Student: The target is a GYD domain-containing protein from a Deltaproteobacteria bacterium, possibly just one domain of it: MIQINNAKLLKGYDHWKNEFEKESNIQMRERAGIKVLAYGWNEERERMYSVVEIESPESVKQVLMSPEGMQAIQDAGVDMTSMEMIPLT

The starting binder is a nanobody, numbered sequentially along its chain: EVQLVESGGGLVQAGGSLRLSCAASGSISDVFARRWYRQAPGKQRELVASIIFNGITKYVDSVKGRFTISRDNAENTLYLQMNSLKPEDTAVYYCWDLVVSEYIRDYWGQGTQVTVSS

In silico complex, binder last:
Amino acid sequence: MIQINNAKLLKGYDHWKNEFEKESNIQMRERAGIKVLAYGWNEERERMYSVVEIESPESVKQVLMSPEGMQAIQDAGVDMTSMEMIPLT
Amino acid sequence: EVQLVESGGGLVQAGGSLRLSCAASGSISDVFARRWYRQAPGKQRELVASIIFNGITKYVDSVKGRFTISRDNAENTLYLQMNSLKPEDTAVYYCWDLVVSEYIRDYWGQGTQVTVSS
């Protein structure tokens, strides 16, 4: 299934992008069955957007709701209290 | 399927307090985030407060120190304690859940009116 994620960033887009593109984070997403289709910054809304294809909602749990995933997300500066997840069918 | 029902709204004088409740039908073990939004007449809906699955909270600046989001997982209920109310807090307040289970879906309540008179 395809999903649009978006959130505010606490450490800026360049910092987020560097963390998002780290090999360890790429491998974490690949192990969880998450394929990144697109990502970027929306200037007007001041939010990061990403479009992902996920094998199952378990992939989201493995990354977002795990201690390791939460640490990676925090290091990237994602404000999780602002997170939106929009599934496309 | 999850249904969200808000209660506790009403008319209150400025400086007063109200406690909003949001009862959820369904399991909350798969809830990633729960939020309160509000919408005043002629304005866009805005985030008021958020709590995520591990208890981390955040508030819009205009309510910090006055509003408290909390939850009771045993009763499957979300709360918003609103103290030191101001006329600008007048709005319809909505409960919102983001569920991550065998599916990913958000749910909205129908809203409860809060009116703060000067």
């Amino acid at each position: 299934m395809i999903q649009i994620n978006n959130a505010k960033l606490l450490k800026g887009y360049d910092h987020w992008k560097n963390e998002f593109e780290k090999e360890s984070n790429i491998q974490m997403r690949e192990r969880a069955g998450i394929k990144v289709l697109a990502y970027g910054w929306n200037e007007e809304r001041e939010r990061m957007y990403s479009v992902v294809e996920i094998e199952s909602p378990e992939s989201v749990k493995q990354v977002l709701m795990s201690p390791e995933g939460m640490q990676a997300i925090q290091d990237a500066g994602v404000d999780m209290t602002s997170m939106e997840m929009i599934p496309l069918t | 399927e999850v249904q969200l029902v808000e209660s506790g709204g009403g008319l209150v004088q400025a400086g007063g307090s109200l406690r909003l409740s949001c009862a959820a039908s369904g399991s909350i073990s798969d809830v990633f985030a729960r939020r309160w939004y509000r919408q005043a007449p002629g304005k866009q809906r805005e985030l008021v407060a958020s709590i995520i699955f591990n208890g981390i909270t955040k508030y819009v600046d205009s309510v910090k120190g006055r509003f408290t989001i909390s939850r009771d997982n045993a009763e499957n209920t979300l709360y918003l304690q609103m103290n030191s109310l101001k006329p600008e807090d007048t709005a319809v307040y909505y409960c919102w859940d983001l569920v991550v289970s065998e599916y990913i879906r958000d749910y909205w309540g129908q809203g409860t009116q809060v009116t703060v008179s000067s």

Where do they meet?

Tutor: The target's site is rich in methionine. Helices supply P57, V60, K61, L64, M65, M70, M80 and T81, strands add M1, E84, M85 and P87, and loops contribute D79 and M83. All three of the binder's variable loops, CDR1 to CDR3, reach it. Every structure and outcome here is a model prediction, so experiments might show something different.

Student: What does the first step, R34->M/E102->D, do to the binder?

Tutor: The prediction is essentially unchanged, so the start remains the current lead. Position 34 in CDR1 has no stable target contact either way, and either acid at 102 in CDR3 only grazes the target's P57.

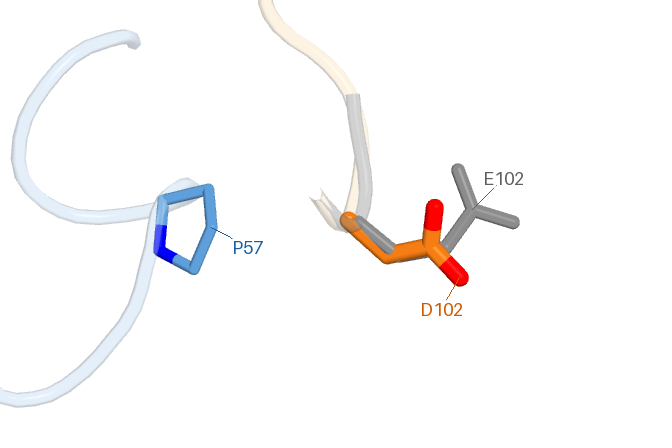
E102->D beside the target's P57, with the old side chain gray, the new one orange and target residues blue. In every panel, a dashed line is a polar contact in that particular model; the text goes by what most predictions agree on, which may be fewer bonds.

Student: And S29->E/R34->M, both in CDR1?

Tutor: That comes out level too, and is not kept. S29 has no lasting contact, and glutamate only brushes the target's K61 and M65, forming no salt bridge.

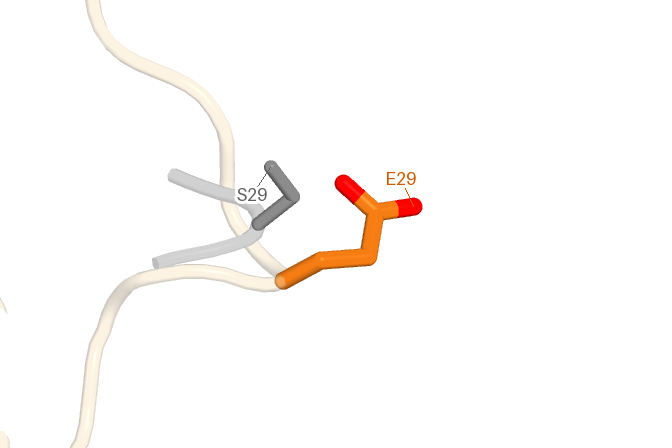
S29->E, with no target residue near enough to be drawn.

Student: What about F53->D/I56->W/Y103->L/I104->F?

Tutor: The calculation strongly disfavors it and yields no reliable complex. Before, F53 in CDR2 lies against the target's M65 and M70, and I104 in CDR3 against P57 and M85, while the other two are peripheral. A charge among methionines or crowding at 104 could be responsible, but the substitutions cannot be separated.

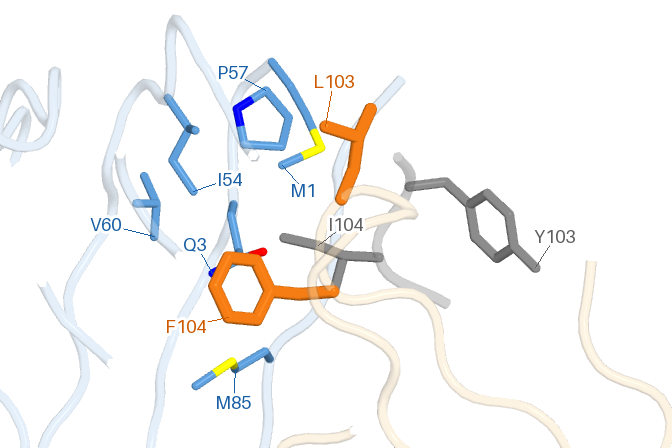
I104->F and Y103->L near the target's P57, V60 and M85.

Student: How does R34->M/I52->V/E102->D/Y103->E fare?

Tutor: It is a better predicted binder and becomes the current lead, with all four carried forward. The smaller valine in CDR2 keeps isoleucine's contacts with the target's M80 and T81, and 103 still only skims P57. Since the other pair was neutral alone, I52->V or Y103->E probably matters, though the contacts do not show why.

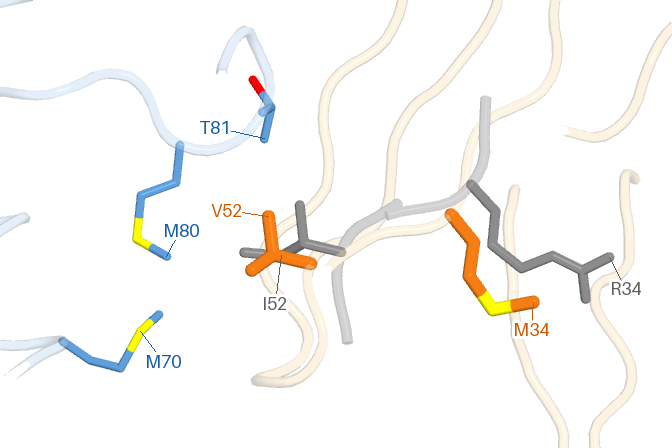
I52->V and R34->M, shown with the target's M70, M80 and T81.

Student: What does S29->E/V31->I do on that background?

Tutor: The calculation has no real preference, and the lead stays. In this lead S29 has a backbone hydrogen bond to the target's K61, which gives way to a glancing contact. Either side chain at 31 just touches M65.

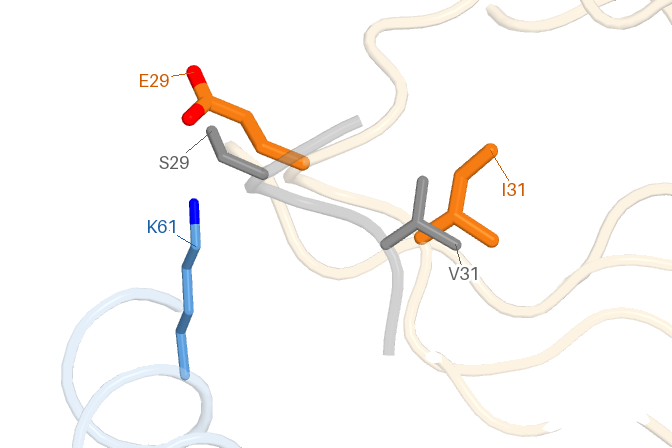
S29->E and V31->I near the target's K61.

Student: What about S101->T/I104->M in CDR3?

Tutor: It comes out behind in the prediction. Position 101 stays marginal, while methionine keeps I104's contacts with the target's P57 and M85 and adds M1, Q3, I54 and V60. The binder's F32 loses M65. A longer, more flexible chain may touch more without fitting better.

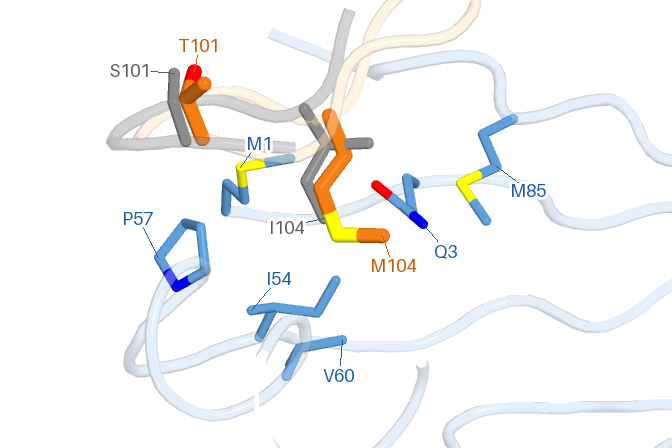
I104->M and S101->T with the target's M1, Q3, I54, P57, V60 and M85.

Student: And V52->T/F53->L in CDR2?

Tutor: That pair is disfavored by the calculation. Threonine retains valine's contacts with the target's M80 and T81, but brings a hydroxyl into them. Leucine keeps M65 and loses M70, which the phenyl ring reached. Either could weaken this nonpolar patch.

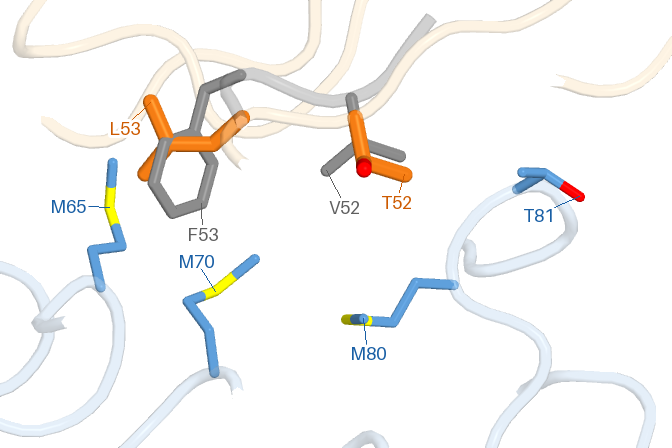
V52->T and F53->L beside the target's M65, M70, M80 and T81.

Student: What happens with V100->I/S101->G?

Tutor: The calculation favors it, and both substitutions enter the current lead. V100 rests against the target's K61, whereas isoleucine also reaches P57, V60 and M85. Glycine only grazes P57. The extra carbon plausibly fills nonpolar space, although glycine might also help CDR3 settle.

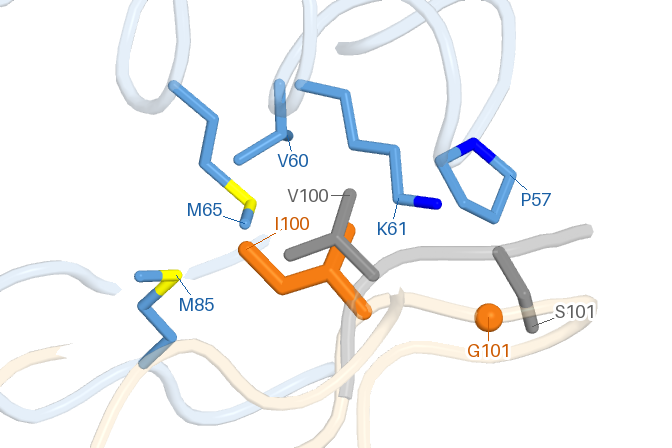
V100->I and S101->G with the target's P57, V60, K61, M65 and M85.

Student: How about F32->V/K58->N?

Tutor: It is a poorer predicted binder. F32 in CDR1 spans the target's L64, M65, M80, M83 and M85, and valine retains only L64 and M65. In CDR2, asparagine keeps the T81 contact but gives up K58's salt bridge to the target's D79, while also removing a like charge near K8. This step alone cannot say which loss matters.

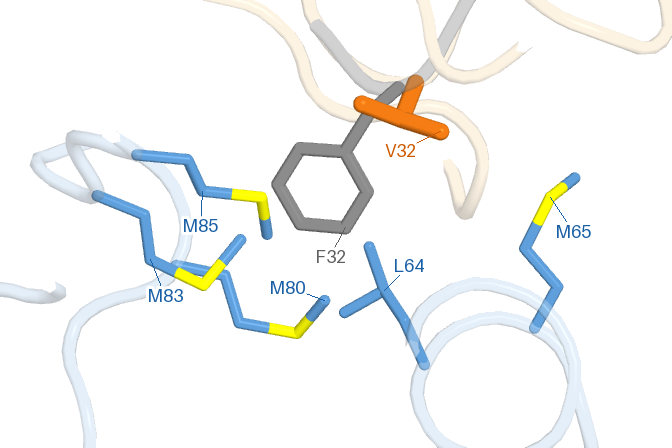
F32->V among the target's L64, M65, M80, M83 and M85.

Student: And V31->M/N54->I?

Tutor: That falls far behind in the prediction. The binder's 31 loses its faint touch on the target's M65, and its 54 contacts M70 with either side chain. Such small differences do not explain the drop. Asparagine often suits tight turns that isoleucine tolerates poorly, but that is conjecture here.

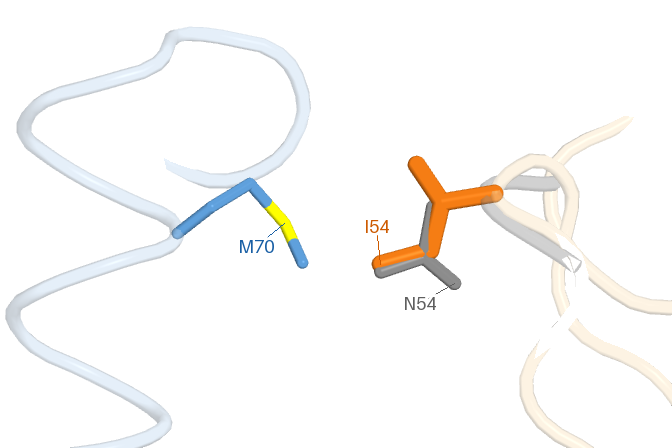
N54->I next to the target's M70.

Student: What comes of N54->W/I56->N/L98->D/D102->W?

Tutor: A much poorer predicted binder. Tryptophan at 54 extends beyond the target's M70 to M65, S66 and P67, and hydrogen-bonds to the L64 backbone, but the binder's F53 loses M70. Positions 56 and 102 contribute little before or after. In CDR3, aspartate abandons L98's contact with M85, and exchanging that nonpolar contact for a charge may be costly.

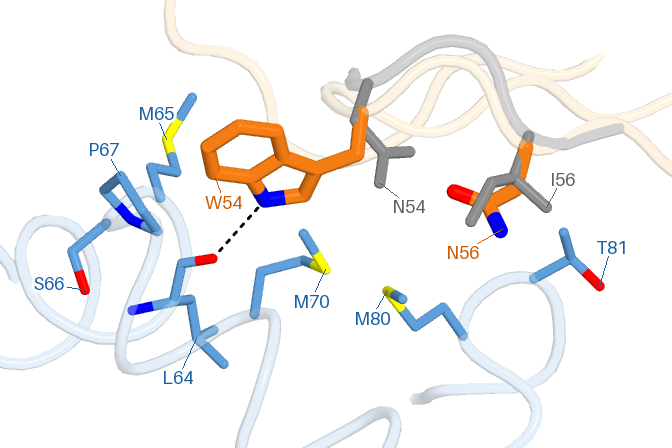
N54->W and I56->N with the target's L64, M65, P67, M70 and T81.

Student: What about R35->E/L98->I/D102->E/I104->T?

Tutor: It is heavily disfavored, and the model cannot place the binder with confidence. In the lead, R35 of CDR1 hydrogen-bonds to the target's backbone at T81 and M83, and glutamate cannot donate such bonds. Threonine also makes 104 more polar where it faced P57, V60 and M85. Both are suspects, as is reshaping L98 beside M85.

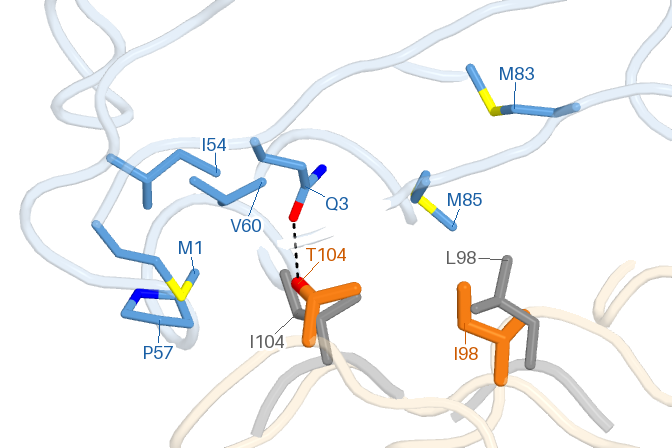
I104->T and L98->I near the target's P57, V60, M83 and M85.

Student: And I100->E/E103->L?

Tutor: The prediction puts it far behind. Glutamate at 100 keeps only the target's M85, losing P57, V60 and K61, with no compensating salt bridge. The binder's I104 also loses P57 and V60, while L103 picks up M1. A charge at 100 probably disrupts the hydrophobic cluster, though 103 may share the blame.

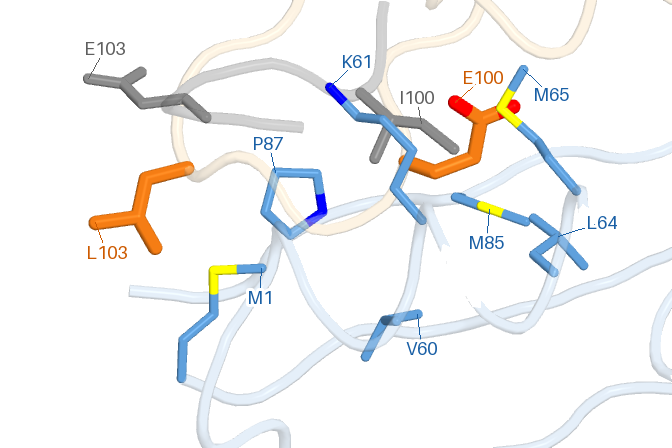
I100->E and E103->L with the target's M1, V60, K61 and M85.

Student: What does F32->V/A33->S give?

Tutor: A far better predicted binder, which becomes the current lead with both substitutions. Of the ring's former partners, valine touches only the target's L64, and 33 has no stable contact before or after. Elsewhere, the binder's R35 gains a salt bridge to E84, D30 meets M65 and F53 reaches L64, although I100 loses V60 and M85. Removing the ring may let the loops reseat. F32->V also appeared in the disfavored pair with K58->N, so its effect may depend on keeping K58, adding S33, or both.

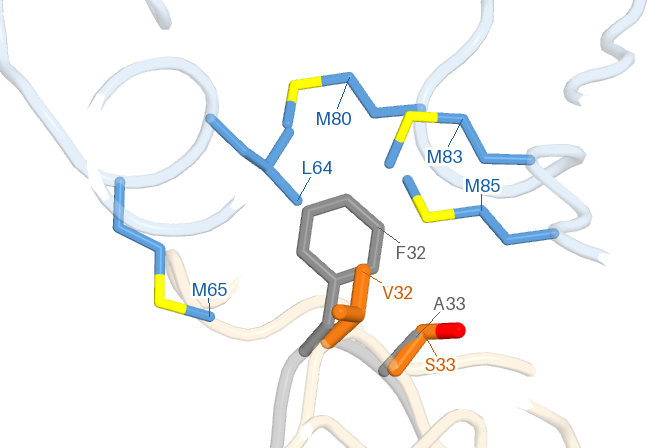
F32->V and A33->S with the target's L64, M65, M80, M83 and M85.

Student: How does F53->H/L98->A/E103->L/D106->Y compare?

Tutor: The calculation disfavors it by a wide margin. The more polar histidine keeps the target's M65 and M70 but loses M80 and trades nonpolar contact with L64 for a backbone hydrogen bond. Alanine no longer reaches M85. L103 adds M1 to its P87 contact, and Y106 bonds to the M85 backbone, but R35's bridge to E84 disappears. The new bonds apparently cannot offset the losses.

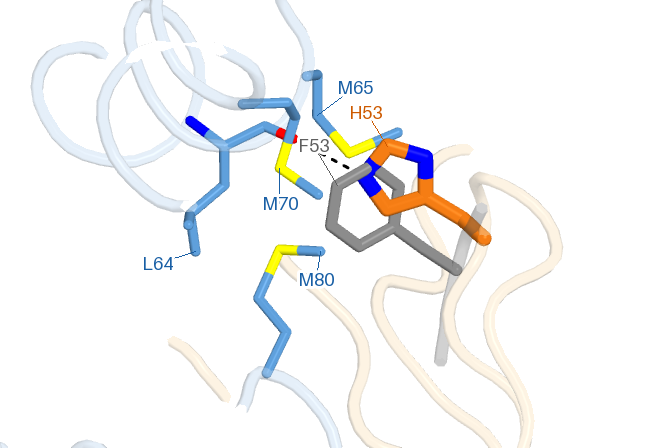
F53->H beside the target's L64, M65, M70 and M80.

Student: And F53->W/W96->V/L98->V/R105->V?

Tutor: It lands far behind in the prediction, with no trustworthy binding arrangement. It enlarges the ring facing the target's L64, M65, M70 and M80, and shrinks CDR3 residues that graze M83 or rest against M85 and P87. Crowding and cavities are both plausible, but unproven.

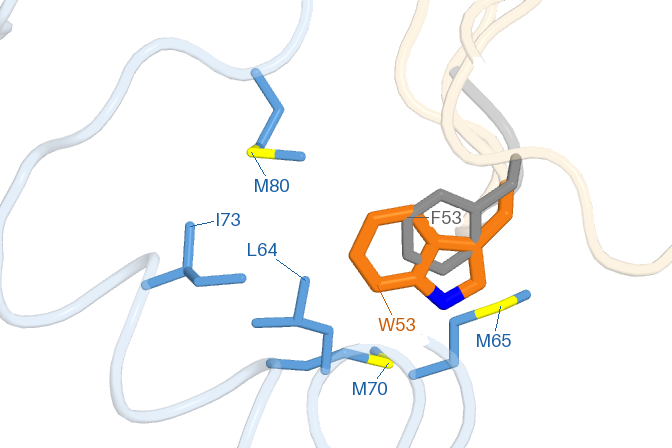
F53->W with the target's L64, M65, M70, I73 and M80.

Student: What about T57->M/I104->L?

Tutor: That is a poorer predicted binder. The binder's 57 remains marginal beside the target's T81. Leucine keeps I104's contacts with P57, V60 and M85 and adds Q3, yet R35 loses E84, I100 loses M65 and E103 loses P87. Different branching at 104 may shift the neighbors.

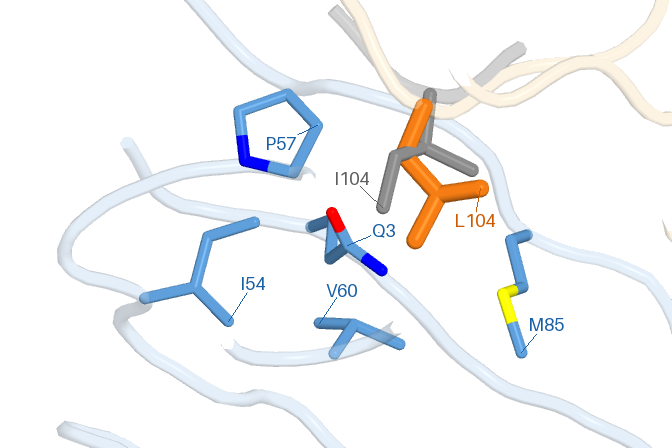
I104->L with the target's Q3, I54, P57, V60 and M85.

Student: And V32->F/V52->I?

Tutor: The calculation strongly disfavors restoring these starting residues. The ring regains the target's M65, M80, M83 and M85, and 52 keeps M80 and T81. But the binder's D30 loses its close fit against K61 and M65, and R35 loses E84. This is consistent with bulk hindering the neighbors, although neither substitution is isolated.

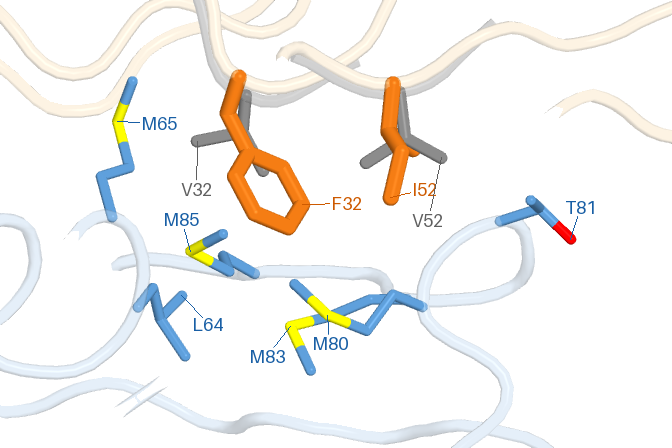
V32->F and V52->I with the target's L64, M65, M80, T81, M83 and M85.

Student: Which design is best overall?

Tutor: The current lead, a far better predicted binder than the start, with a confidently modelled interface. It carries F32->V/A33->S/R34->M/I52->V/V100->I/S101->G/E102->D/Y103->E.

Its sequence is: EVQLVESGGGLVQAGGSLRLSCAASGSISDVVSMRWYRQAPGKQRELVASIVFNGITKYVDSVKGRFTISRDNAENTLYLQMNSLKPEDTAVYYCWDLVIGDEIRDYWGQGTQVTVSS

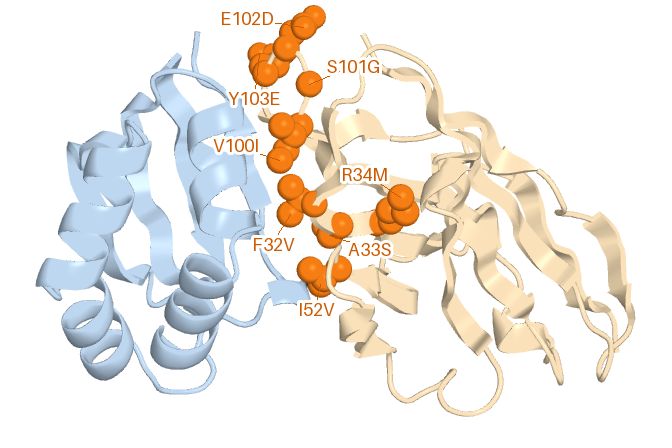
The whole final complex, with the target pale blue, the binder pale orange and side chains that differ from the start as orange spheres.

Student: So what does this target want from a binder?

Tutor: The predictions favor nonpolar side chains of well-matched size. On the binder, that means phenylalanine at 53 against the target's L64, M65, M70 and M80, valine at 52 against M80 and T81, and leucine at 98 against M85. Isoleucines at 100 and 104 cover the helix around P57, with 104 also reaching M85. A small valine at 32 is favored alongside S33 and K58.

Around these, the favored design has charged partners: its D30 pairs with the target's K61, its K58 with D79, and its R35 with E84 as well as the backbone of T81 and M83. E103 and R105 rest against P87.

The predictions argue against charges at 53, 98 or 100, replacing I104, bulky hydrophobic residues at 54, and restoring bulk at 32 and 52 together. These lessons all come from combined substitutions, so individual credit is uncertain. Above all, a side chain that touches more of this target does not necessarily make a better predicted binder.